Client: The target is a bacterial TrkA C-terminal domain-containing protein, possibly just one domain of it.

Target sequence: ERVAADQLQVTISPRSQMHGVEVGELRLPRGASVSLVIRDGHTLVPEARTALRHGDDLVVVTPRKQREATERRLRQVSEVGRLAGWLDD

Starting minibinder: NNLRIKKVPKKAREEFEKKGKSMEAYALFTIAMSIATGLVKNPEDKKSLIAYVKKELAKVDDPEGNAIILEVLKALQ

Here is the predicted structure of the unmutated complex.
């Protein structure tokens, strides 16, 4: 079977609550991941404990079936931080 | 909104989708393509990422996807 996937580029705005959240704390849907973090002219493969910062660009890959859930999760964490989804708000 | 999300155009990834089978290979492909398209600018980062992709390909059971990734890396040299 072939892969059906999407690639997203995500920019963390200055007021995002994602600042200081570790990549592992994003809790993206199964199969989705952050492939690269672009920061201050450098590009790296993040680890689970890599903390995100304002101004980062992220390359996110996701199964197509999970794309909307992945986008929703990213927006939720950006709005309320690492505890997004605990209260189902 | 305090987060901007931009979907990368579908056509670039469709060539990989014709033969690749796994999200792991796809993730490595997107790193290789990020180098090829100039998203990765710092020369030392390019070297590190090429080495990373080559190392990780050995762990991925997707021979056709891996072959595509290797072709991209070869074109970067």
């Amino acid at each position: 079977e072939r892969v059906a996937a999407d690639q997203l580029q995500v920019t963390i705005s200055p007021r995002s609550q994602m600042h200081g959240v570790e990549v592992g704390e994003l809790r993206l849907p199964r199969g989705a991941s952050v492939s690269l973090v672009i920061r201050d002219g450098h590009t790296l493969v993040p680890e689970a404990r890599t903390a995100l910062r304002h101004g980062d660009d992220l390359v996110v890959v996701t199964p197509r079936k999970q794309r909307e859930a992945t986008e929703r999760r990213l927006r939720q964490v950006s709005e309320v931080g690492r505890l997004a989804g605990w209260l189902d708000d | 909104n305090n987060l901007r999300i931009k979907k990368v155009p579908k056509k670039a990834r469709e060539e990989f989708e014709k033969k690749g089978k796994s999200m792991e290979a796809y993730a490595l492909f997107t790193i290789a393509m990020s180098i090829a398209t100039g998203l990765v600018k710092n020369p030392e980062d390019k070297k590190s990422l090429i080495a990373y992709v080559k190392k990780e390909l050995a762990k991925v059971d997707d021979p056709e996807g891996n072959a595509i990734i290797l072709e991209v890396l070869k074109a970067l040299q």

Consultant: All structures and outcomes here are computed predictions, untested by experiment.

Client: What does Arg4Tyr/Ile5Trp/Asn42Ser do to the starting binder?

Consultant: It is predicted to be tolerated, although the pose shifts. Binder Arg4 had a backbone hydrogen bond with target Thr11; tyrosine rests against target Gln9 instead. Ile5 nestled among target Leu8, Val10, Glu71, Leu74 and Arg75, while the bulkier tryptophan only grazes Gln7. Position 42 stays peripheral. New hydrogen bonds to target Arg2 and Gln7 may compensate. The starting design remains the reference, our best so far.

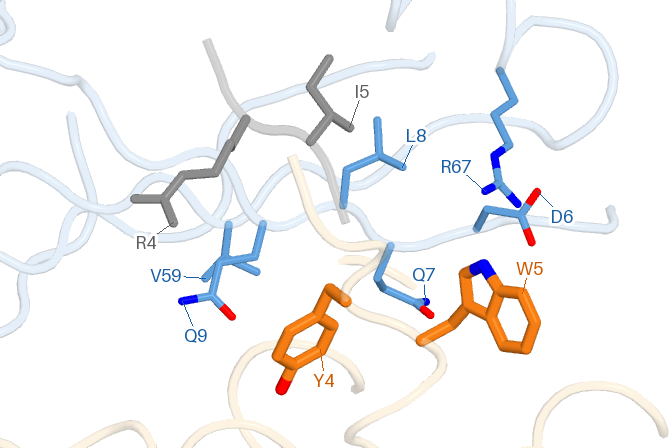
Ile5Trp and Arg4Tyr near target Gln7, Leu8 and Gln9, with the old binder overlaid on the new pose, old side chains gray, new ones orange and target residues blue. Only one of the repeated predictions is pictured each time, with dashes for its possible hydrogen bonds; the discussion ignores those that don't recur across predictions.

Client: How about Val8Thr/Ser34Ile?

Consultant: Predicted binding is about the same, so the reference stands. Binder position 8 loses its backbone pairing and packing with target Gln7, and binder Asn2 loses its bonds to target Ser13. Isoleucine at 34 reaches target Leu36 and Val59, a hydrophobic match that may offset those losses.

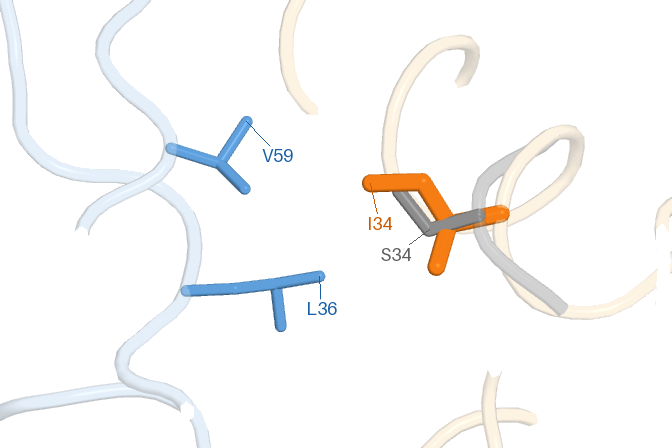
Ser34Ile beside target Leu36 and Val59.

Client: And Glu17Pro/Tyr26Phe?

Consultant: The modelled interface holds level, and neither edit is kept. Binder Glu17 made a salt bridge with target Arg64 and a hydrogen bond to the target's Ala5 backbone; proline makes neither. Phe26 retains the tyrosine's packing on target Ala5 and Val61 and adds Asp6, so the hydroxyl looks dispensable.

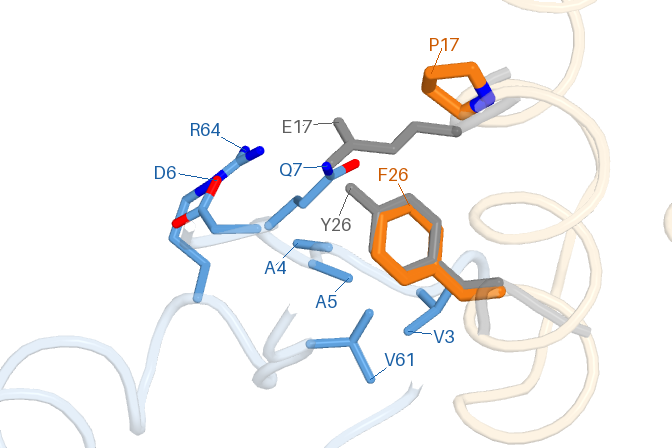
Tyr26Phe and Glu17Pro with target Ala5, Asp6, Val61 and Arg64.

Client: What happens with Asn1Trp/Leu3Thr/Lys21Tyr?

Consultant: This design underperforms in silico. Binder Leu3 sat against target Val10, Ile12, Met18, Leu74 and Ser78, a largely hydrophobic patch where the smaller, polar threonine finds no lasting contact. Neighbouring Asn2 also loses target Ser13. Position 1 stays unengaged, and Tyr21 gains a backbone bond with target Val3. Losing the leucine is a plausible cause, though it isn't isolated.

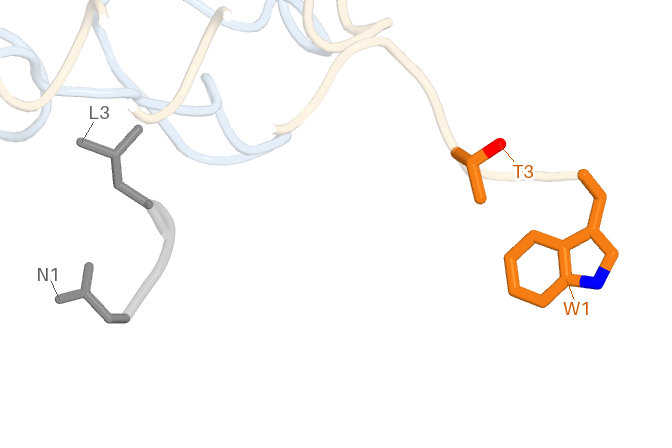
Leu3Thr and Asn1Trp, with the old binder overlaid on the new pose and no target residue near enough to draw.

Client: What about Lys10Phe/Glu17Asp/Gly20Ala?

Consultant: By the model, it is about as likely to bind, leaving the reference unchanged. Binder position 10, previously free, now packs against target Gln7. The shorter Asp17 gives up target Arg64 and Ala5 for a hydrogen bond involving Arg2, and Ala20 loses glycine's backbone bond with target Val3. Again, the Arg64 salt bridge seems replaceable.

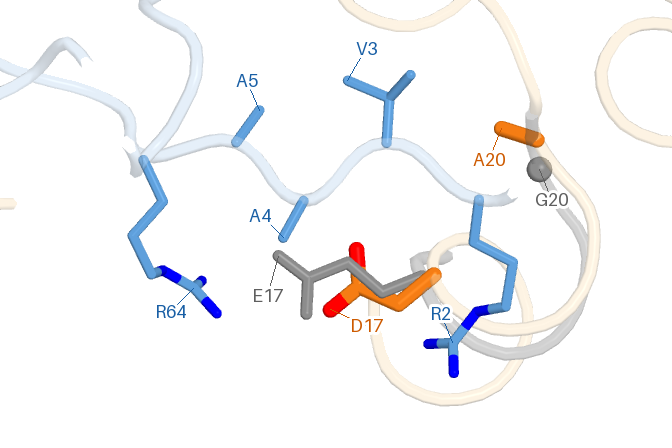
Glu17Asp and Gly20Ala near target Arg2, Val3 and Arg64.

Client: How does Phe16Val/Met23Tyr/Asn42Arg fare?

Consultant: The modelled interface deteriorates sharply. Binder Val16 no longer reaches target Val3 as phenylalanine did. Flexible Met23 lay across target Val3, Ala5, Val61, Thr62 and Pro63; the rigid tyrosine picks up Gly31 but leaves Val61 and Thr62. Arg42 hydrogen bonds to target His42, while binder Asp45 loses its bond to that histidine. Poorer packing and this exchange could both contribute.

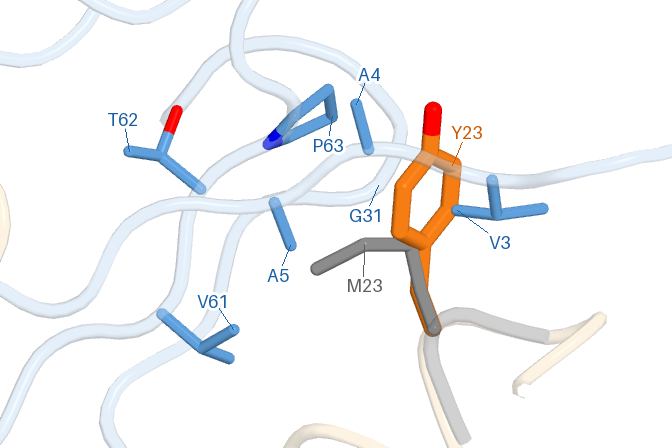
Met23Tyr among target Val3, Ala5, Gly31, Val61 and Pro63.

Client: And Asn2Gln/Lys21Tyr/Ile31Leu?

Consultant: Predicted binding is much weaker. Binder Asn2 hydrogen bonded to target Ser13 and Ser78 and packed against Arg15 and Ser16. Glutamine keeps none of this, perhaps because its amide sits a carbon farther out. Binder Arg13 also loses its salt bridge to target Asp6. Tyr21 again pairs with target Val3, and Leu31 adds target Ser35 to the existing Leu36 contact, so the visible losses lie mainly at the polar contacts.

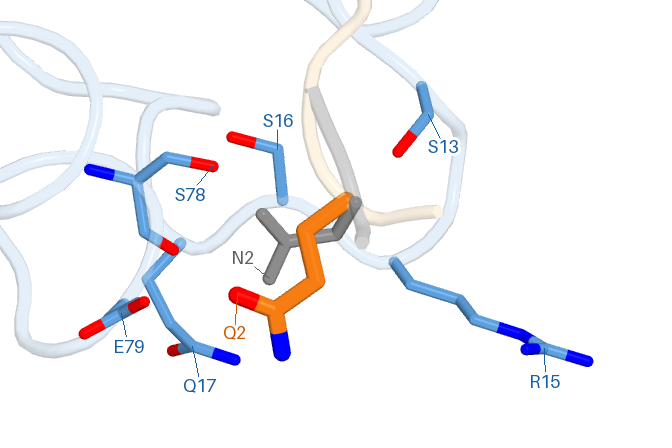
Asn2Gln near target Ser13, Arg15, Ser16 and Ser78.

Client: What comes of Gly20Ala/Tyr26Phe?

Consultant: The pair is predicted to be advantageous and becomes the reference. Binder Ala20 gives up the backbone bond with target Val3, while Phe26 keeps target Ala5 and trades Val61 for Val3. Binder Glu17 gains packing on target Ala4. Removing the hydroxyl may suit these nonpolar neighbours, but the contacts don't clearly explain the gain. Each edit appeared earlier in a neutral design that also replaced Glu17, so neither earns the credit alone.

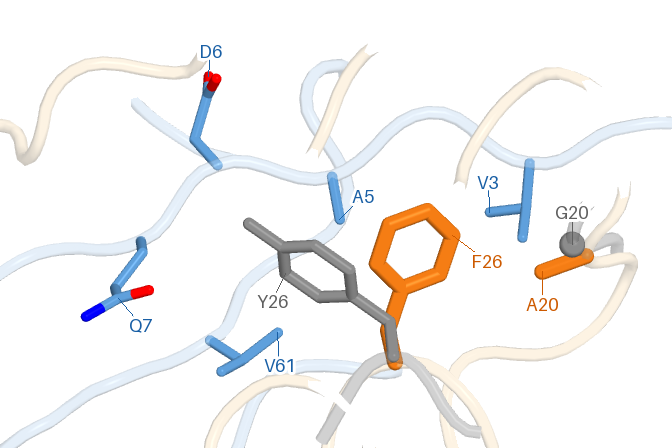
Tyr26Phe and Gly20Ala near target Val3, Ala5 and Val61.

Client: From that reference, what does Asn1Ser/Lys6Thr do?

Consultant: It makes no appreciable difference in silico and isn't kept. Binder position 1 still only brushes target Ser13. Thr6 preserves lysine's hydrogen bonding with target Gln9, which runs between backbones and needs no particular side chain.

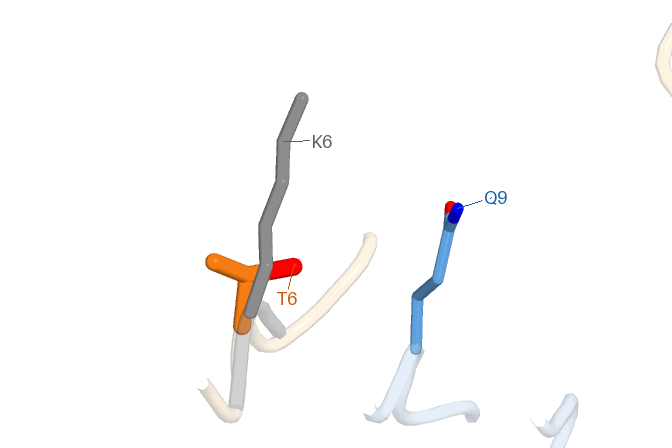
Lys6Thr beside target Gln9.

Client: How about Glu17Ala/Tyr52Leu?

Consultant: The model makes this design far less likely to bind. Alanine at binder position 17 loses target Ala4, Ala5 and Arg64, while the smaller Leu52 still meets target Val45. Since designs with proline or aspartate at 17 were tolerated, the missing salt bridge is an insufficient explanation. Losing the aromatic ring at 52 may matter, but the contacts don't settle it.

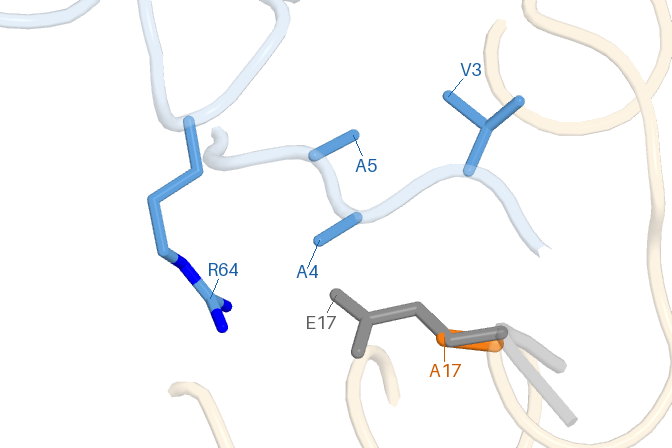
Glu17Ala near target Ala4, Ala5 and Arg64.

Client: And Val8Ile/Ala27Phe/Glu56Gln?

Consultant: It is predicted to be damaging. Binder Ile8 loses valine's backbone pairing with target Gln7 and hardly meets that residue. Phe27 packs against target Ser35, which alanine only skimmed, and position 56 stays off the interface. A large ring beside a small polar residue may fit awkwardly; the loss at 8 is less persuasive alone, since the Thr8 design tolerated it.

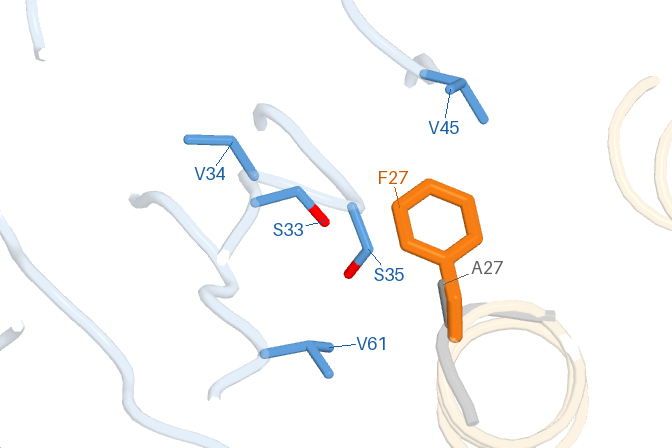
Ala27Phe near target Ser33, Ser35 and Val45.

Client: What happens with Lys6Arg/Asp45Trp?

Consultant: Predicted binding is far weaker, and no reliable pose emerges, so new contacts can't be described. In the reference, binder Lys6 pairs with target Gln9 through its backbone, while Asp45 hydrogen bonds to target His42 and the Thr43 backbone. Tryptophan is much larger and lacks the carboxylate, making it the likelier culprit, though arginine isn't cleared.

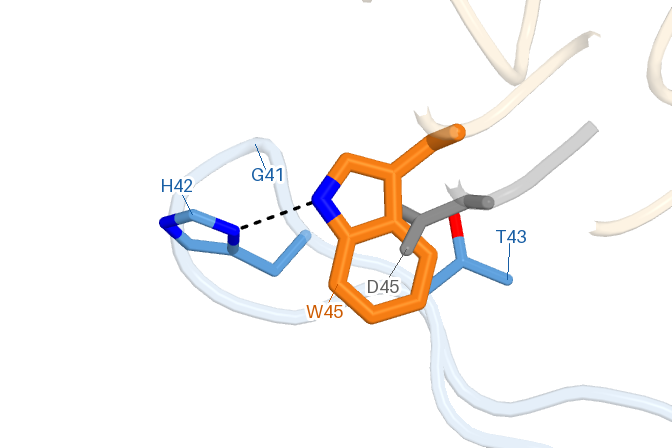
Asp45Trp with target Gly41, His42 and Thr43.

Client: What about Lys6Thr/Glu17Gln/Lys18Ala?

Consultant: The modelled interface improves, making this the new reference. Binder Gln17 gives up the salt bridge to target Arg64, keeps the bond to Ala5, and adds hydrogen bonds with Glu1 and the backbones of Arg2 and Val3. A neutral amide can both donate and accept, which may suit the target's exposed N-terminal stretch. Ala18 only skims that stretch, but removes a positive charge near target Arg2, and binder Lys19 and Ala20 now bond there too. Thr6 keeps target Gln9. Its earlier neutral showing points toward positions 17 and 18, without separating them.

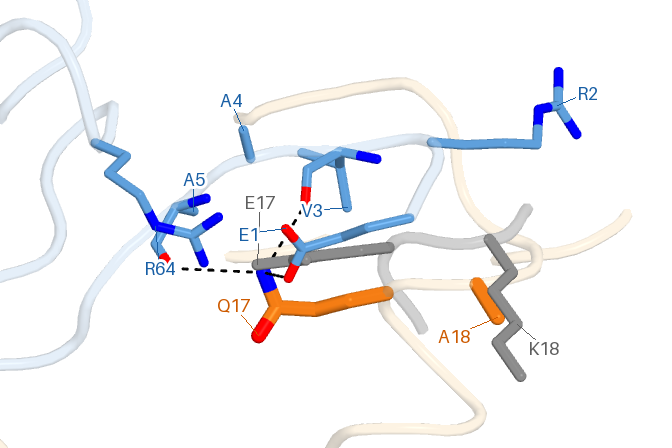
Glu17Gln and Lys18Ala beside target Glu1, Arg2, Val3 and Ala5.

Client: How does Arg4Lys/Lys7Phe compare with that?

Consultant: It underperforms in silico. The backbone at binder position 4 pairs with target Gln9 instead of Thr11, suggesting the strand has slipped. Lys7 packed against target Asp6 and Leu8, whereas phenylalanine rests on Arg67. That removes a like-charge pairing with Arg67, but any relief appears outweighed. Binder Asn2 also loses a hydrogen bond to target Ser78.

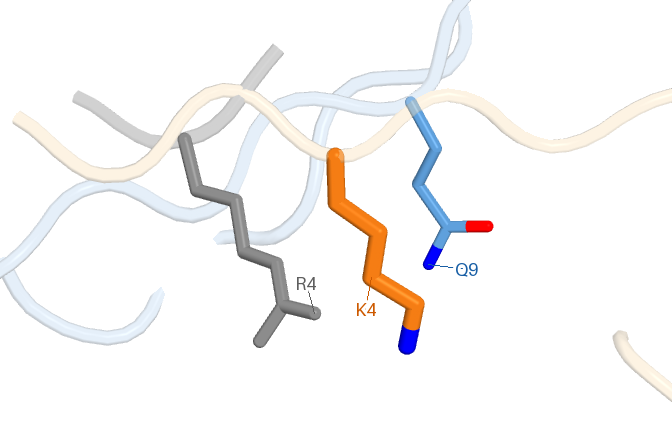
Arg4Lys near target Gln9, with the old binder overlaid on the new pose.

Client: And Arg4Leu/Arg13Tyr/Lys19Asn?

Consultant: By the model, it is less likely to bind. Binder position 4 again moves from target Thr11 to Gln9. Tyr13 cannot make arginine's salt bridge with target Asp6, Asn19 loses the bond to target Arg2, and binder Gln17 loses backbone pairing with target Arg2 and Val3. The Tyr4 design tolerated leaving Thr11, so these other losses may matter more.

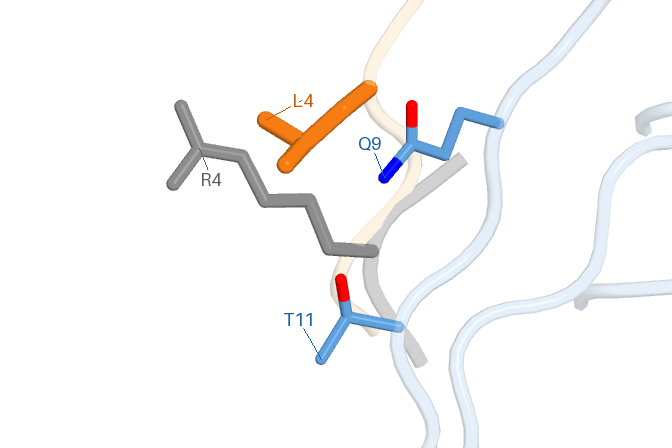
Arg4Leu near target Gln9 and Thr11, with the old binder overlaid on the new pose.

Client: What does Lys7Phe/Val8Ile do?

Consultant: The modelled interface deteriorates. Binder Phe7 leaves target Asp6 and Leu8, this time for Val59. Ile8 still packs on target Gln7 but loses the backbone pairing, and binder Ile5 loses target Leu8. The strand seems to sit less well. Each edit has appeared in another weaker design, but never alone.

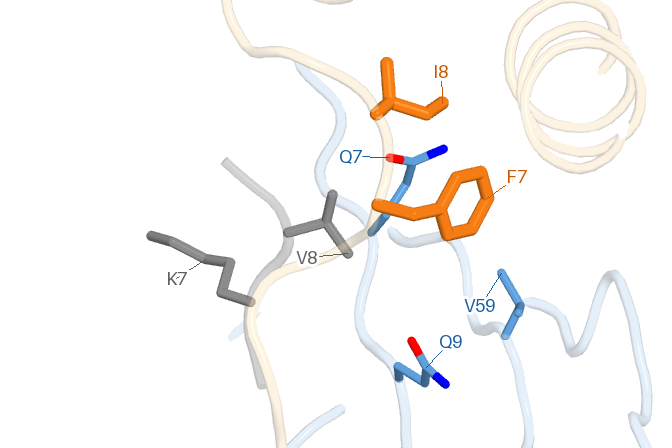
Lys7Phe and Val8Ile near target Gln7, Gln9 and Val59, with the old binder overlaid on the new pose.

Client: How about Leu3Val/Ala20Ser/Phe26Tyr?

Consultant: It is predicted to be severely damaging. Binder Val3 retains only target Val10 from leucine's patch, suggesting that reach matters as well as hydrophobicity. Ser20 loses the backbone bond with target Val3, Tyr26 loses target Asp6, and binder Gln17 sheds much of its hold on the target's N-terminus. The blame may be shared.

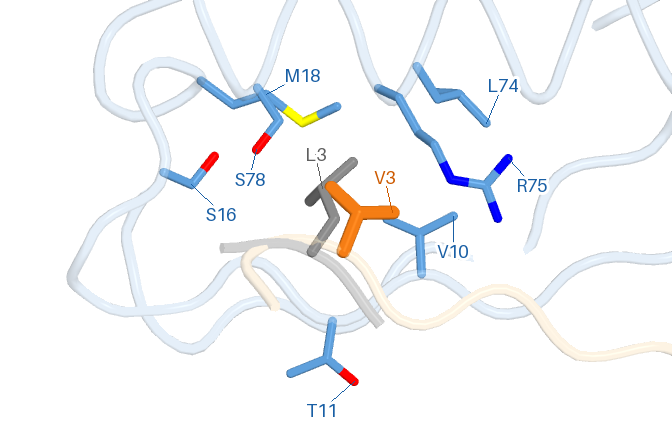
Leu3Val near target Val10, Met18, Leu74 and Ser78.

Client: Which design is best overall?

Consultant: The one carrying Lys6Thr/Glu17Gln/Lys18Ala/Gly20Ala/Tyr26Phe. It outperforms the start in silico, with a confidently predicted interface.

Final sequence: NNLRITKVPKKAREEFQAKAKSMEAFALFTIAMSIATGLVKNPEDKKSLIAYVKKELAKVDDPEGNAIILEVLKALQ

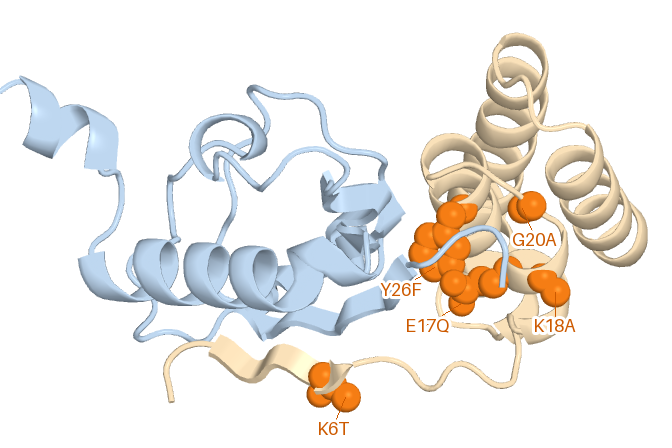
The final complex, with the target pale blue, the binder pale orange and side chains differing from the start as orange spheres.

Client: So what does this target want from a binder?

Consultant: The predictions favor a binder strand paired backbone to backbone with target Gln7, Gln9, Thr11 and Ser13. Along it, they favor a short amide at binder position 2, a leucine at 3 long enough to span the hydrophobic patch, and lysine at 7 beside target Asp6. Ile5 packs well, though a design replacing it held level, and position 6 accepts lysine or threonine.

At the target's N-terminus, the favored binder has Arg13 for target Asp6, a hydrogen-bonding glutamine at 17 and alanines at 18 and 20. Flexible Met23 and aromatic Phe26 cover target Ala5 and Val61. Farther along, small, acidic Asp45 meets target His42 and Thr43, and Tyr52 covers target Val45.

The predictions discourage shrinking binder Leu3, lengthening Asn2, putting isoleucine at 8, placing aromatic rings at 7, 13, 23, 27 or 45, and trimming 17 and 52 together. Because these edits came in combinations, each warning is an inference.